The target is the Toprim domain of probable DNA topoisomerase 2 from Dictyostelium discoideum.

Target sequence: CTLILTEGDSAKSLATAGISVVGKDHYGAFPLKGKLLNVRDQSTKVINNDEINNIVTILGLKYGKVYETLSDLRYGHLMIMTDQDHDGSHIKGLIINMVHHFWPTLLRMPGFLV

Starting minibinder sequence: SSSSMTKKEMIEYLEDLLKKAKKDNFEDGVELVKRALEYLKNNDLTNKQANILMSLVEIELERLEEEHEKKKKQ

Folding the sequences together gives this model.
């Protein structure tokens, strides 16, 4: 399955349209609400952020676990859709950096980050 | 697949895929490509928005192609 994280009204509308085209069976969307801008710093702030923890739970990730296969995840593919502005680029980077910090092997697996 | 394709180029690409899918009796692919074409032709998307939509379509098309190829080998 593919999880689509959206930030911004344009990205949310596009994700809804995309799911209507490809179908809902293997695709889910989770809208972000901008609270991620509050976790610019260390991993301690990332762990305590409600939006980050929701993403981790939805993906089925466990802190401290090393993943060698995507089959242990609820969603084996992650797509990040943001509006093409400064805040959107920053949020995309925060999510990628969070995954890189806690589960670096996932970013090395082909197909996980779309 | 190029992330810089124009909307016109995407439509031409999908029309070619539709022709190939029909020839190969790839029914799930035909239906996906028809929905994608209808959306692109009927909605006023920027090229960037259309490319993002195409990324989703290509992911699903690859999944369906794998299923189709497995059926042909049974």

All structures and outcomes here are computer predictions, and none has been confirmed by experiment.

## Mutant 1

Q: What happens on changing the binder's aspartate 44 to alanine and arginine 63 to alanine? Asp44, in a loop, has no steady target contact. Arg63, on helix 3, lies against target His26 and hydrogen-bonds to it.

A: The predicted loss is large, and no reliable complex emerges. Losing the His26 bond is a plausible cause, though the loop mutation may contribute.

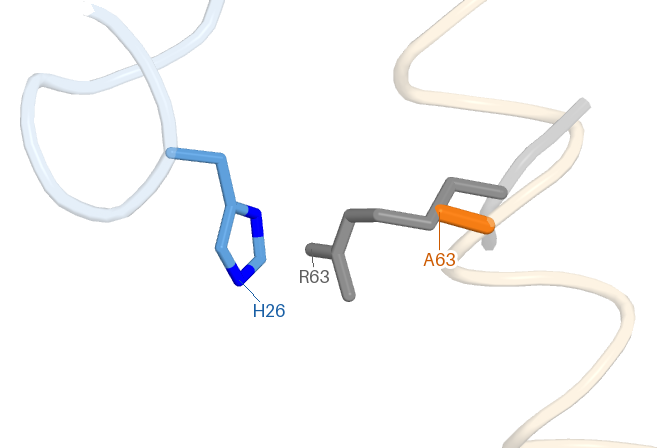
Arginine 63 to alanine beside target His26, with the old side chain gray, the new one orange and the target blue. Throughout, dashed lines are the polar contacts of just the one model drawn; the text goes by what most predictions agree on, which may be fewer bonds.

## Mutant 2

Q: Does changing glutamate 12 to alanine matter? Binder Glu12, on helix 1, makes no lasting contact with the target.

A: Predicted binding is about the same. Ala12 also stays clear of the target, and the starting design remains the running best.

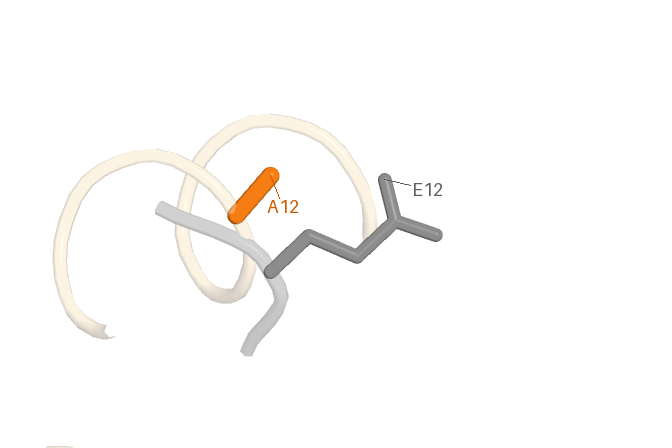
Glutamate 12 to alanine, with no target residue near enough to draw.

## Mutant 3

Q: How does helix 3 take isoleucine 59 to glutamine plus glutamate 60 to tryptophan? Ile59 rests on target Tyr27 and Val114. Glu60 touches target Val22 and Tyr27, hydrogen-bonding to the latter.

A: This is a far poorer predicted binder, with no dependable placement. A bulky indole cannot accept hydrogen bonds as glutamate does, and Gln59 offers less nonpolar surface. Either could be responsible.

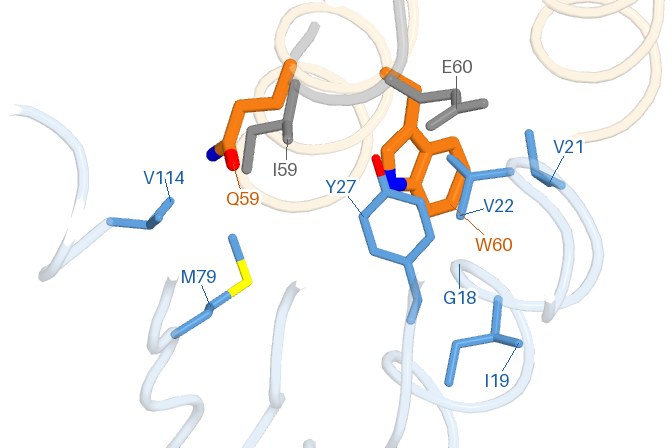
Isoleucine 59 to glutamine and glutamate 60 to tryptophan, overlaid on the earlier pose near target Val22, Tyr27 and Val114.

## Mutant 4

Q: What follows from arginine 35 to alanine? From helix 2, Arg35 hydrogen-bonds to the backbone of target Val21.

A: The mutation is expected to hurt greatly, leaving the binding position uncertain. Alanine has neither the reach nor the donor groups for that bond, which probably helps anchor helix 2.

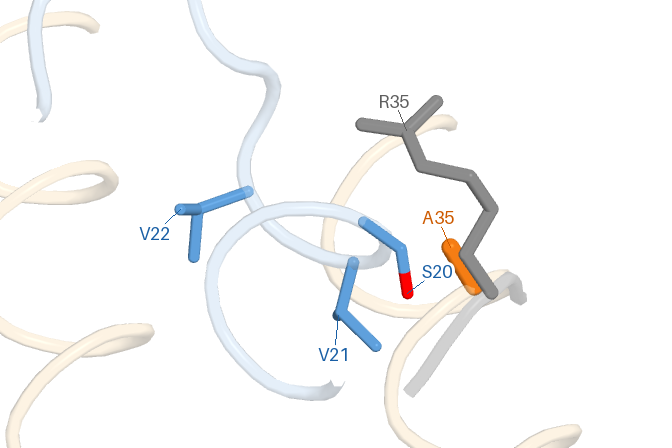
Arginine 35 to alanine near target Ser20, Val21 and Val22.

## Mutant 5

Q: What about serine 55 to valine? Ser55, on helix 3, only grazes target Met79.

A: Predicted affinity is essentially unchanged. Val55 does settle against Met79, but the contact apparently adds little, and the mutation is not kept.

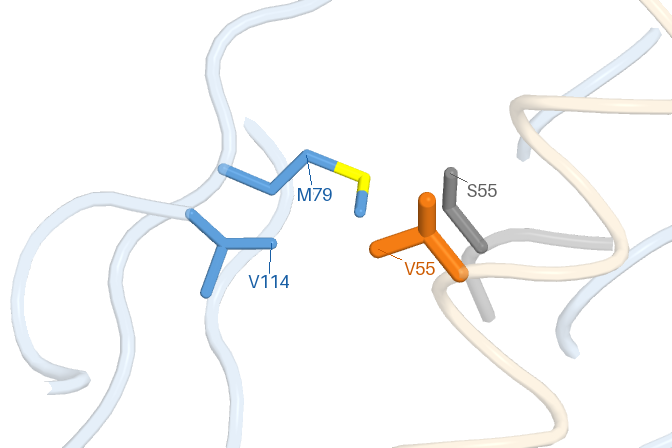
Serine 55 to valine near target Met79 and Val114.

## Mutant 6

Q: What is the effect of lysine 48 to histidine with isoleucine 59 to histidine? On helix 3, Lys48 leans on target Gln84, and Ile59 on target Tyr27 and Val114.

A: The pair gives a predicted gain and becomes the running best. His48 keeps Gln84 and hydrogen-bonds to the target's Thr82 backbone. His59 keeps its predecessor's partners, reaches target His77 and hydrogen-bonds to target Thr2. Binder Arg35 and Leu56 also gain packing on target Val21 and Val22, respectively. Histidine's compact polar ring may suit these partly polar sites, but the credit cannot be divided.

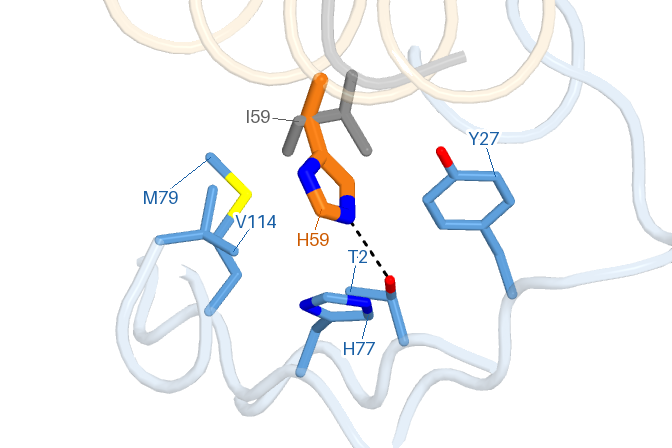
Isoleucine 59 to histidine among target Thr2, Tyr27, His77 and Val114.

## Mutant 7

Q: How do leucine 32 to valine and histidine 59 to glutamine fare? Leu32, on helix 2, covers target Val21 and Val22. His59 bonds to target Thr2 and touches Tyr27, His77 and Val114.

A: They are expected to reduce affinity. The shorter Val32 merely brushes Val21, and Gln59 retains only Tyr27. Binder Leu56 trades target Val22 for Met81. Thinner contact at both mutated sites is the likely cost.

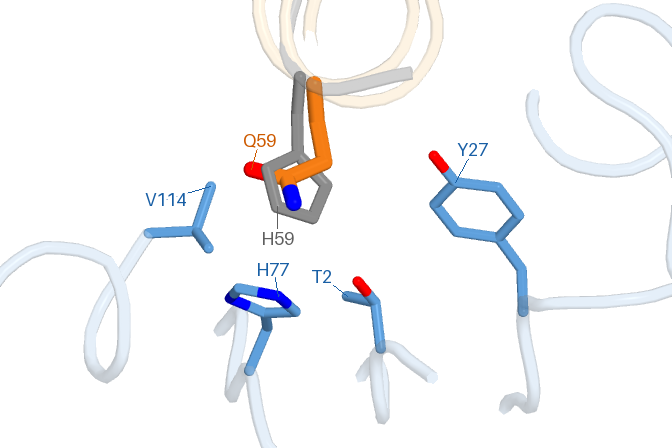
Histidine 59 to glutamine near target Thr2, Tyr27, His77 and Val114.

## Mutant 8

Q: What comes of tyrosine 39 to asparagine and leucine 56 to isoleucine? Tyr39, on helix 2, lies over target Ala17 and Val21. Leu56, on helix 3, nestles among target Ile4, Gly18, Val22, Tyr27 and Met79.

A: A large loss is predicted. Asn39 no longer reaches Ala17, Ile56 exchanges Tyr27 for target Met81, and binder Gln49 loses a hydrogen bond to target Ser10. The smaller polar group at 39 or the altered branching at 56 may fit these nonpolar surfaces less well.

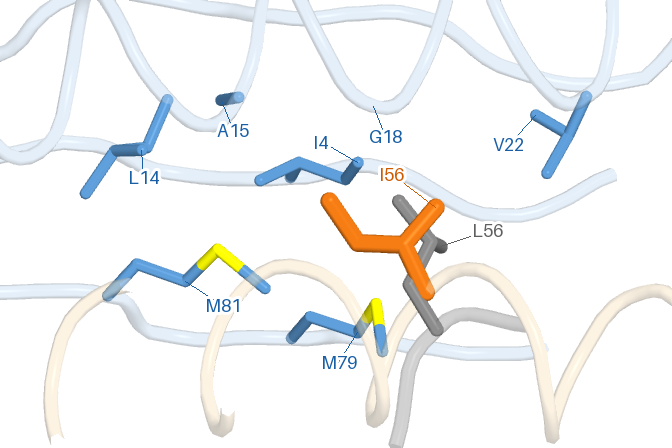
Leucine 56 to isoleucine among target Ile4, Gly18, Val22, Met79 and Met81.

## Mutant 9

Q: What if helix 2 carries arginine 35 to phenylalanine and tyrosine 39 to tryptophan? Arg35 touches target Val21 and bonds to its backbone, while Tyr39 covers target Ala17 and Val21.

A: The mutant is a much poorer predicted binder and finds no convincing pose. Phenylalanine, like alanine, cannot supply the side-chain hydrogen bond, which may be explanation enough. Tryptophan's own effect is unknown.

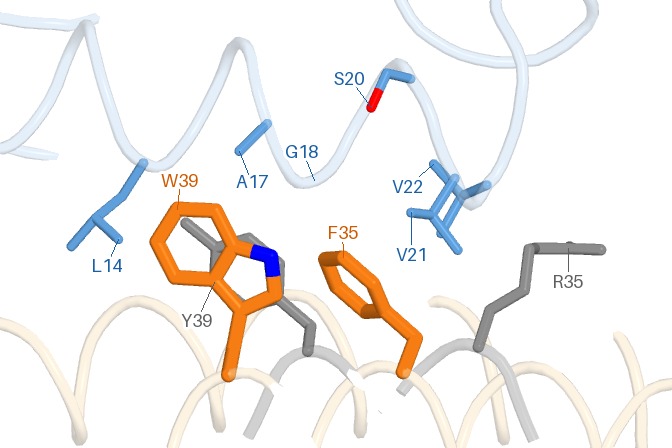
Arginine 35 to phenylalanine and tyrosine 39 to tryptophan near target Ala17, Ser20 and Val21.

## Mutant 10

Q: What does leucine 53 to aspartate do? In the running best, Leu53 on helix 3 only skims target Leu14 and Gly18.

A: It is expected to hurt. Asp53 meets Leu14 and binder Leu56 picks up target Met81, but His48 loses its bond to target Thr82 and Arg35 its packing on target Val21. A charge beside this nonpolar surface may be unwelcome, though the shorter side chain could matter too.

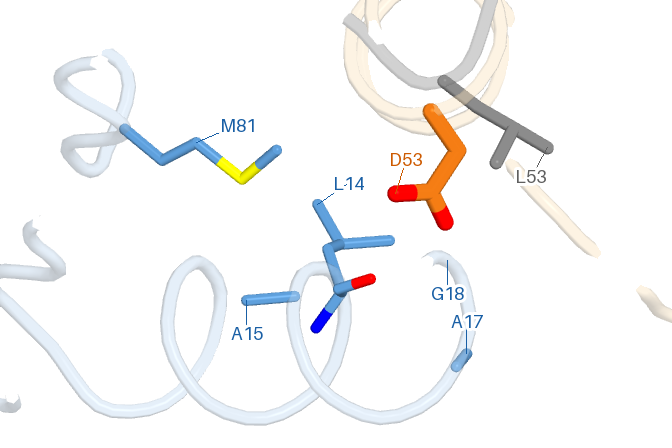
Leucine 53 to aspartate near target Leu14, Ala17 and Gly18.

## Mutant 11

Q: And leucine 53 to valine, at the same light contact with target Leu14 and Gly18?

A: This brings a predicted loss. Val53 rests on Leu14, and binder His48 again loses its bond to target Thr82. Since valine is uncharged, the shared problem may be shape: both replacements are shorter than leucine and less favorable in a helix.

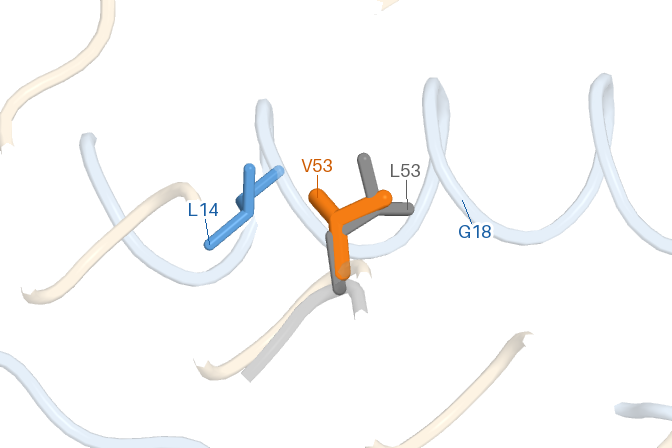
Leucine 53 to valine beside target Leu14 and Gly18.

## Mutant 12

Q: What results from leucine 56 to tyrosine with histidine 59 to phenylalanine? Leu56 sits among target Ile4, Gly18, Val22, Tyr27 and Met79. His59 bonds to target Thr2 and touches Tyr27, His77 and Val114.

A: Affinity is expected to fall sharply. Tyr56 gives up Val22 and Tyr27 for target Ala15 and Met81. Phe59 adds Met79 but cannot bond to Thr2. The bonds from binder His48 to target Thr82 and binder Gln49 to target Ser10 also go, as does Arg35's packing on target Val21. The larger rings may unsettle the whole fit.

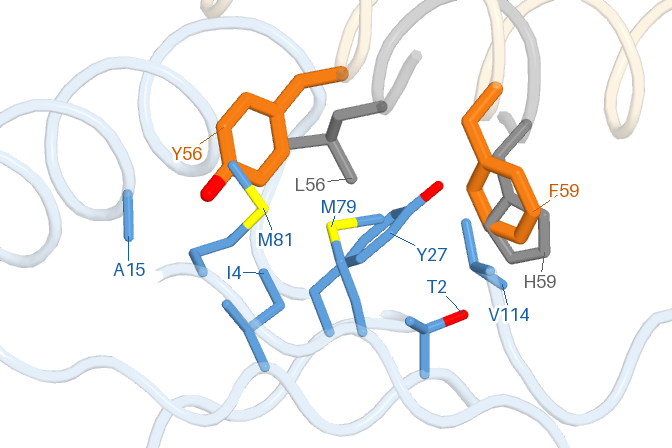
Leucine 56 to tyrosine and histidine 59 to phenylalanine near target Thr2, Ile4, Tyr27 and Met79.

## Mutant 13

Q: How do arginine 35 to serine and leucine 56 to aspartate play out? Arg35 bonds to the target's Val21 backbone, and Leu56 fills the hollow around target Ile4, Val22 and Met79.

A: They give a large predicted loss, with no trustworthy complex. Serine is probably too short to replace arginine, and aspartate would bury a charge among nonpolar groups.

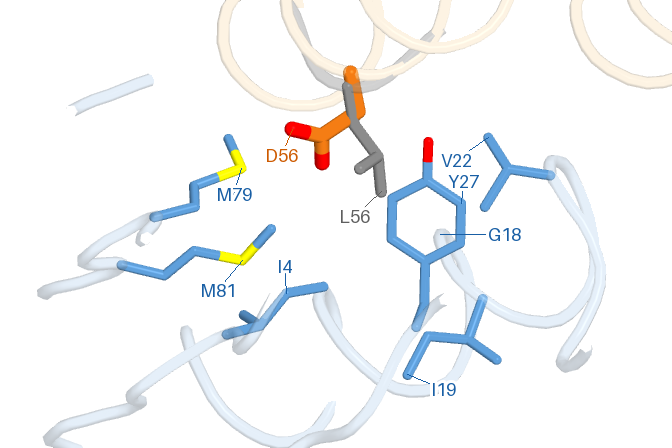
Leucine 56 to aspartate, overlaid on the earlier pose near target Ile4, Val22, Tyr27 and Met79.

## Mutant 14

Q: What is the effect of isoleucine 52 to glutamine? Ile52, on helix 3, contacts target Leu14 and Met81.

A: This is a better predicted binder and the new running best. Gln52 releases Leu14, keeps Met81 and hydrogen-bonds to the target's Thr82 backbone. Binder Leu56 also gains Met81. Glutamine likely works because its stem can pack while its amide reaches a polar backbone group.

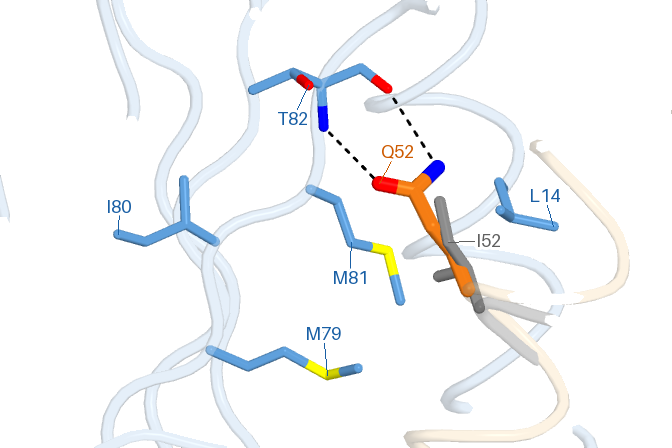
Isoleucine 52 to glutamine near target Leu14, Met81 and Thr82.

## Mutant 15

Q: What happens with leucine 32 to phenylalanine and tyrosine 39 to isoleucine? Leu32 touches target Val21 and Val22, and Tyr39 touches target Ala17 and Val21.

A: The pair is expected to reduce affinity greatly. Phe32 keeps both valines, while Ile39, like Asn39 earlier, misses Ala17. Tyrosine's reach may matter, but this contact alone hardly explains so large a drop, and Phe32 may share the blame.

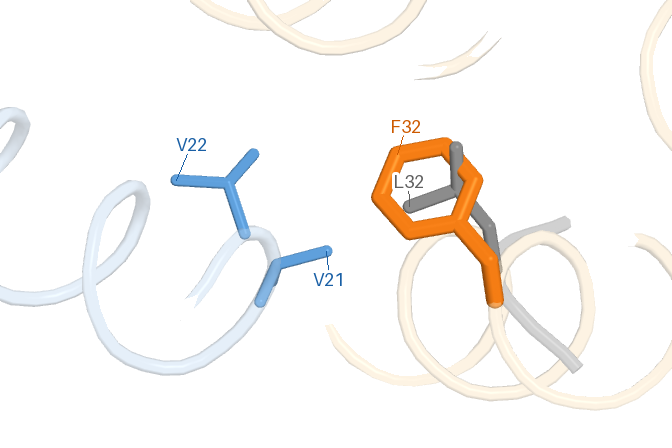
Leucine 32 to phenylalanine beside target Val21 and Val22.

## Mutant 16

Q: What do glutamate 31 to arginine and alanine 36 to phenylalanine do on helix 2? Glu31 has no steady target partner, and Ala36 scarcely reaches target Val21.

A: They are expected to help, and both are kept. Phe36 lies against Val21, while Arg31 makes no lasting target contact. Binder Leu53 now packs against target Leu14, although Gln49 loses its bond to target Ser10. Fuller cover of Val21 is the likelier explanation, but an effect of the charge reversal cannot be excluded.

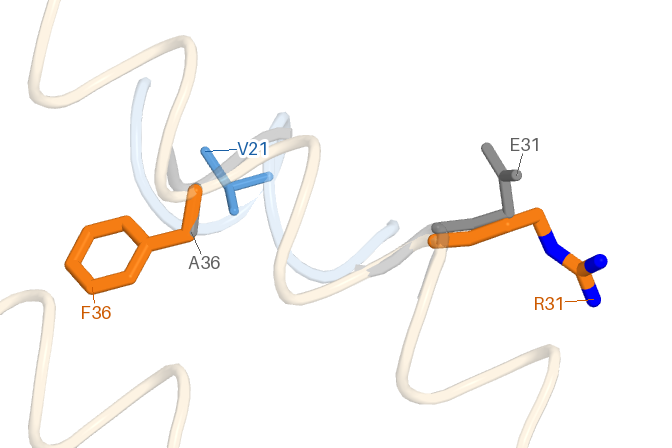
Glutamate 31 to arginine and alanine 36 to phenylalanine, with target Val21.

## What the predictions favor

Mutant 16 is the best design overall, a far better predicted binder than the start, with a confidently modelled interface. It carries Arg31, Phe36, His48, Gln52 and His59.

Final sequence: SSSSMTKKEMIEYLEDLLKKAKKDNFEDGVRLVKRFLEYLKNNDLTNHQANQLMSLVEHELERLEEEHEKKKKQ

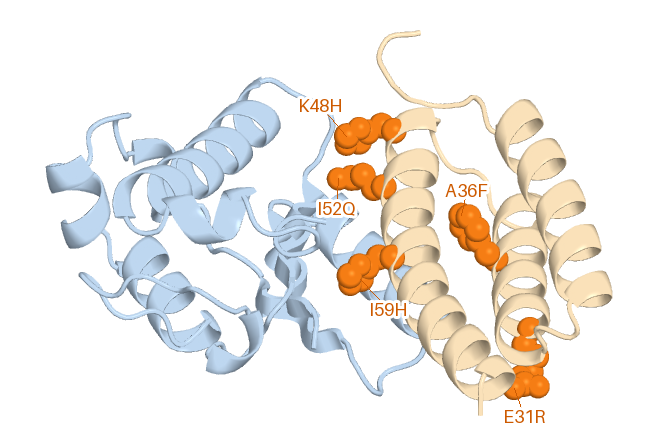
The final complex, with the target pale blue, the binder pale orange and the side chains that differ from the start as orange spheres.

The predictions favor nonpolar cover at the center. Binder Leu32, Phe36 and Tyr39 surround target Val21, with Tyr39 extending to Ala17. Binder Leu56 fills the hollow lined by target Ile4, Gly18, Val22, Tyr27, Met79 and Met81, while binder Leu53 and Gln49 rest on target Leu14.

Around that center, they favor side chains that both pack and hydrogen-bond. Binder Arg35 reaches the target's Ser20 and Val21 backbone, and binder His48 and Gln52 its Thr82 backbone. Binder His59, Glu60 and Arg63 pair with target Thr2, Tyr27 and His26, respectively.

They argue against removing the binder's Arg35 or shortening Leu53. Replacing Leu32, Tyr39, Leu56, His59, Glu60 or Arg63 also looks risky, though those positions were changed only in pairs. Extra contact alone, as with Val55, is not enough for a predicted gain.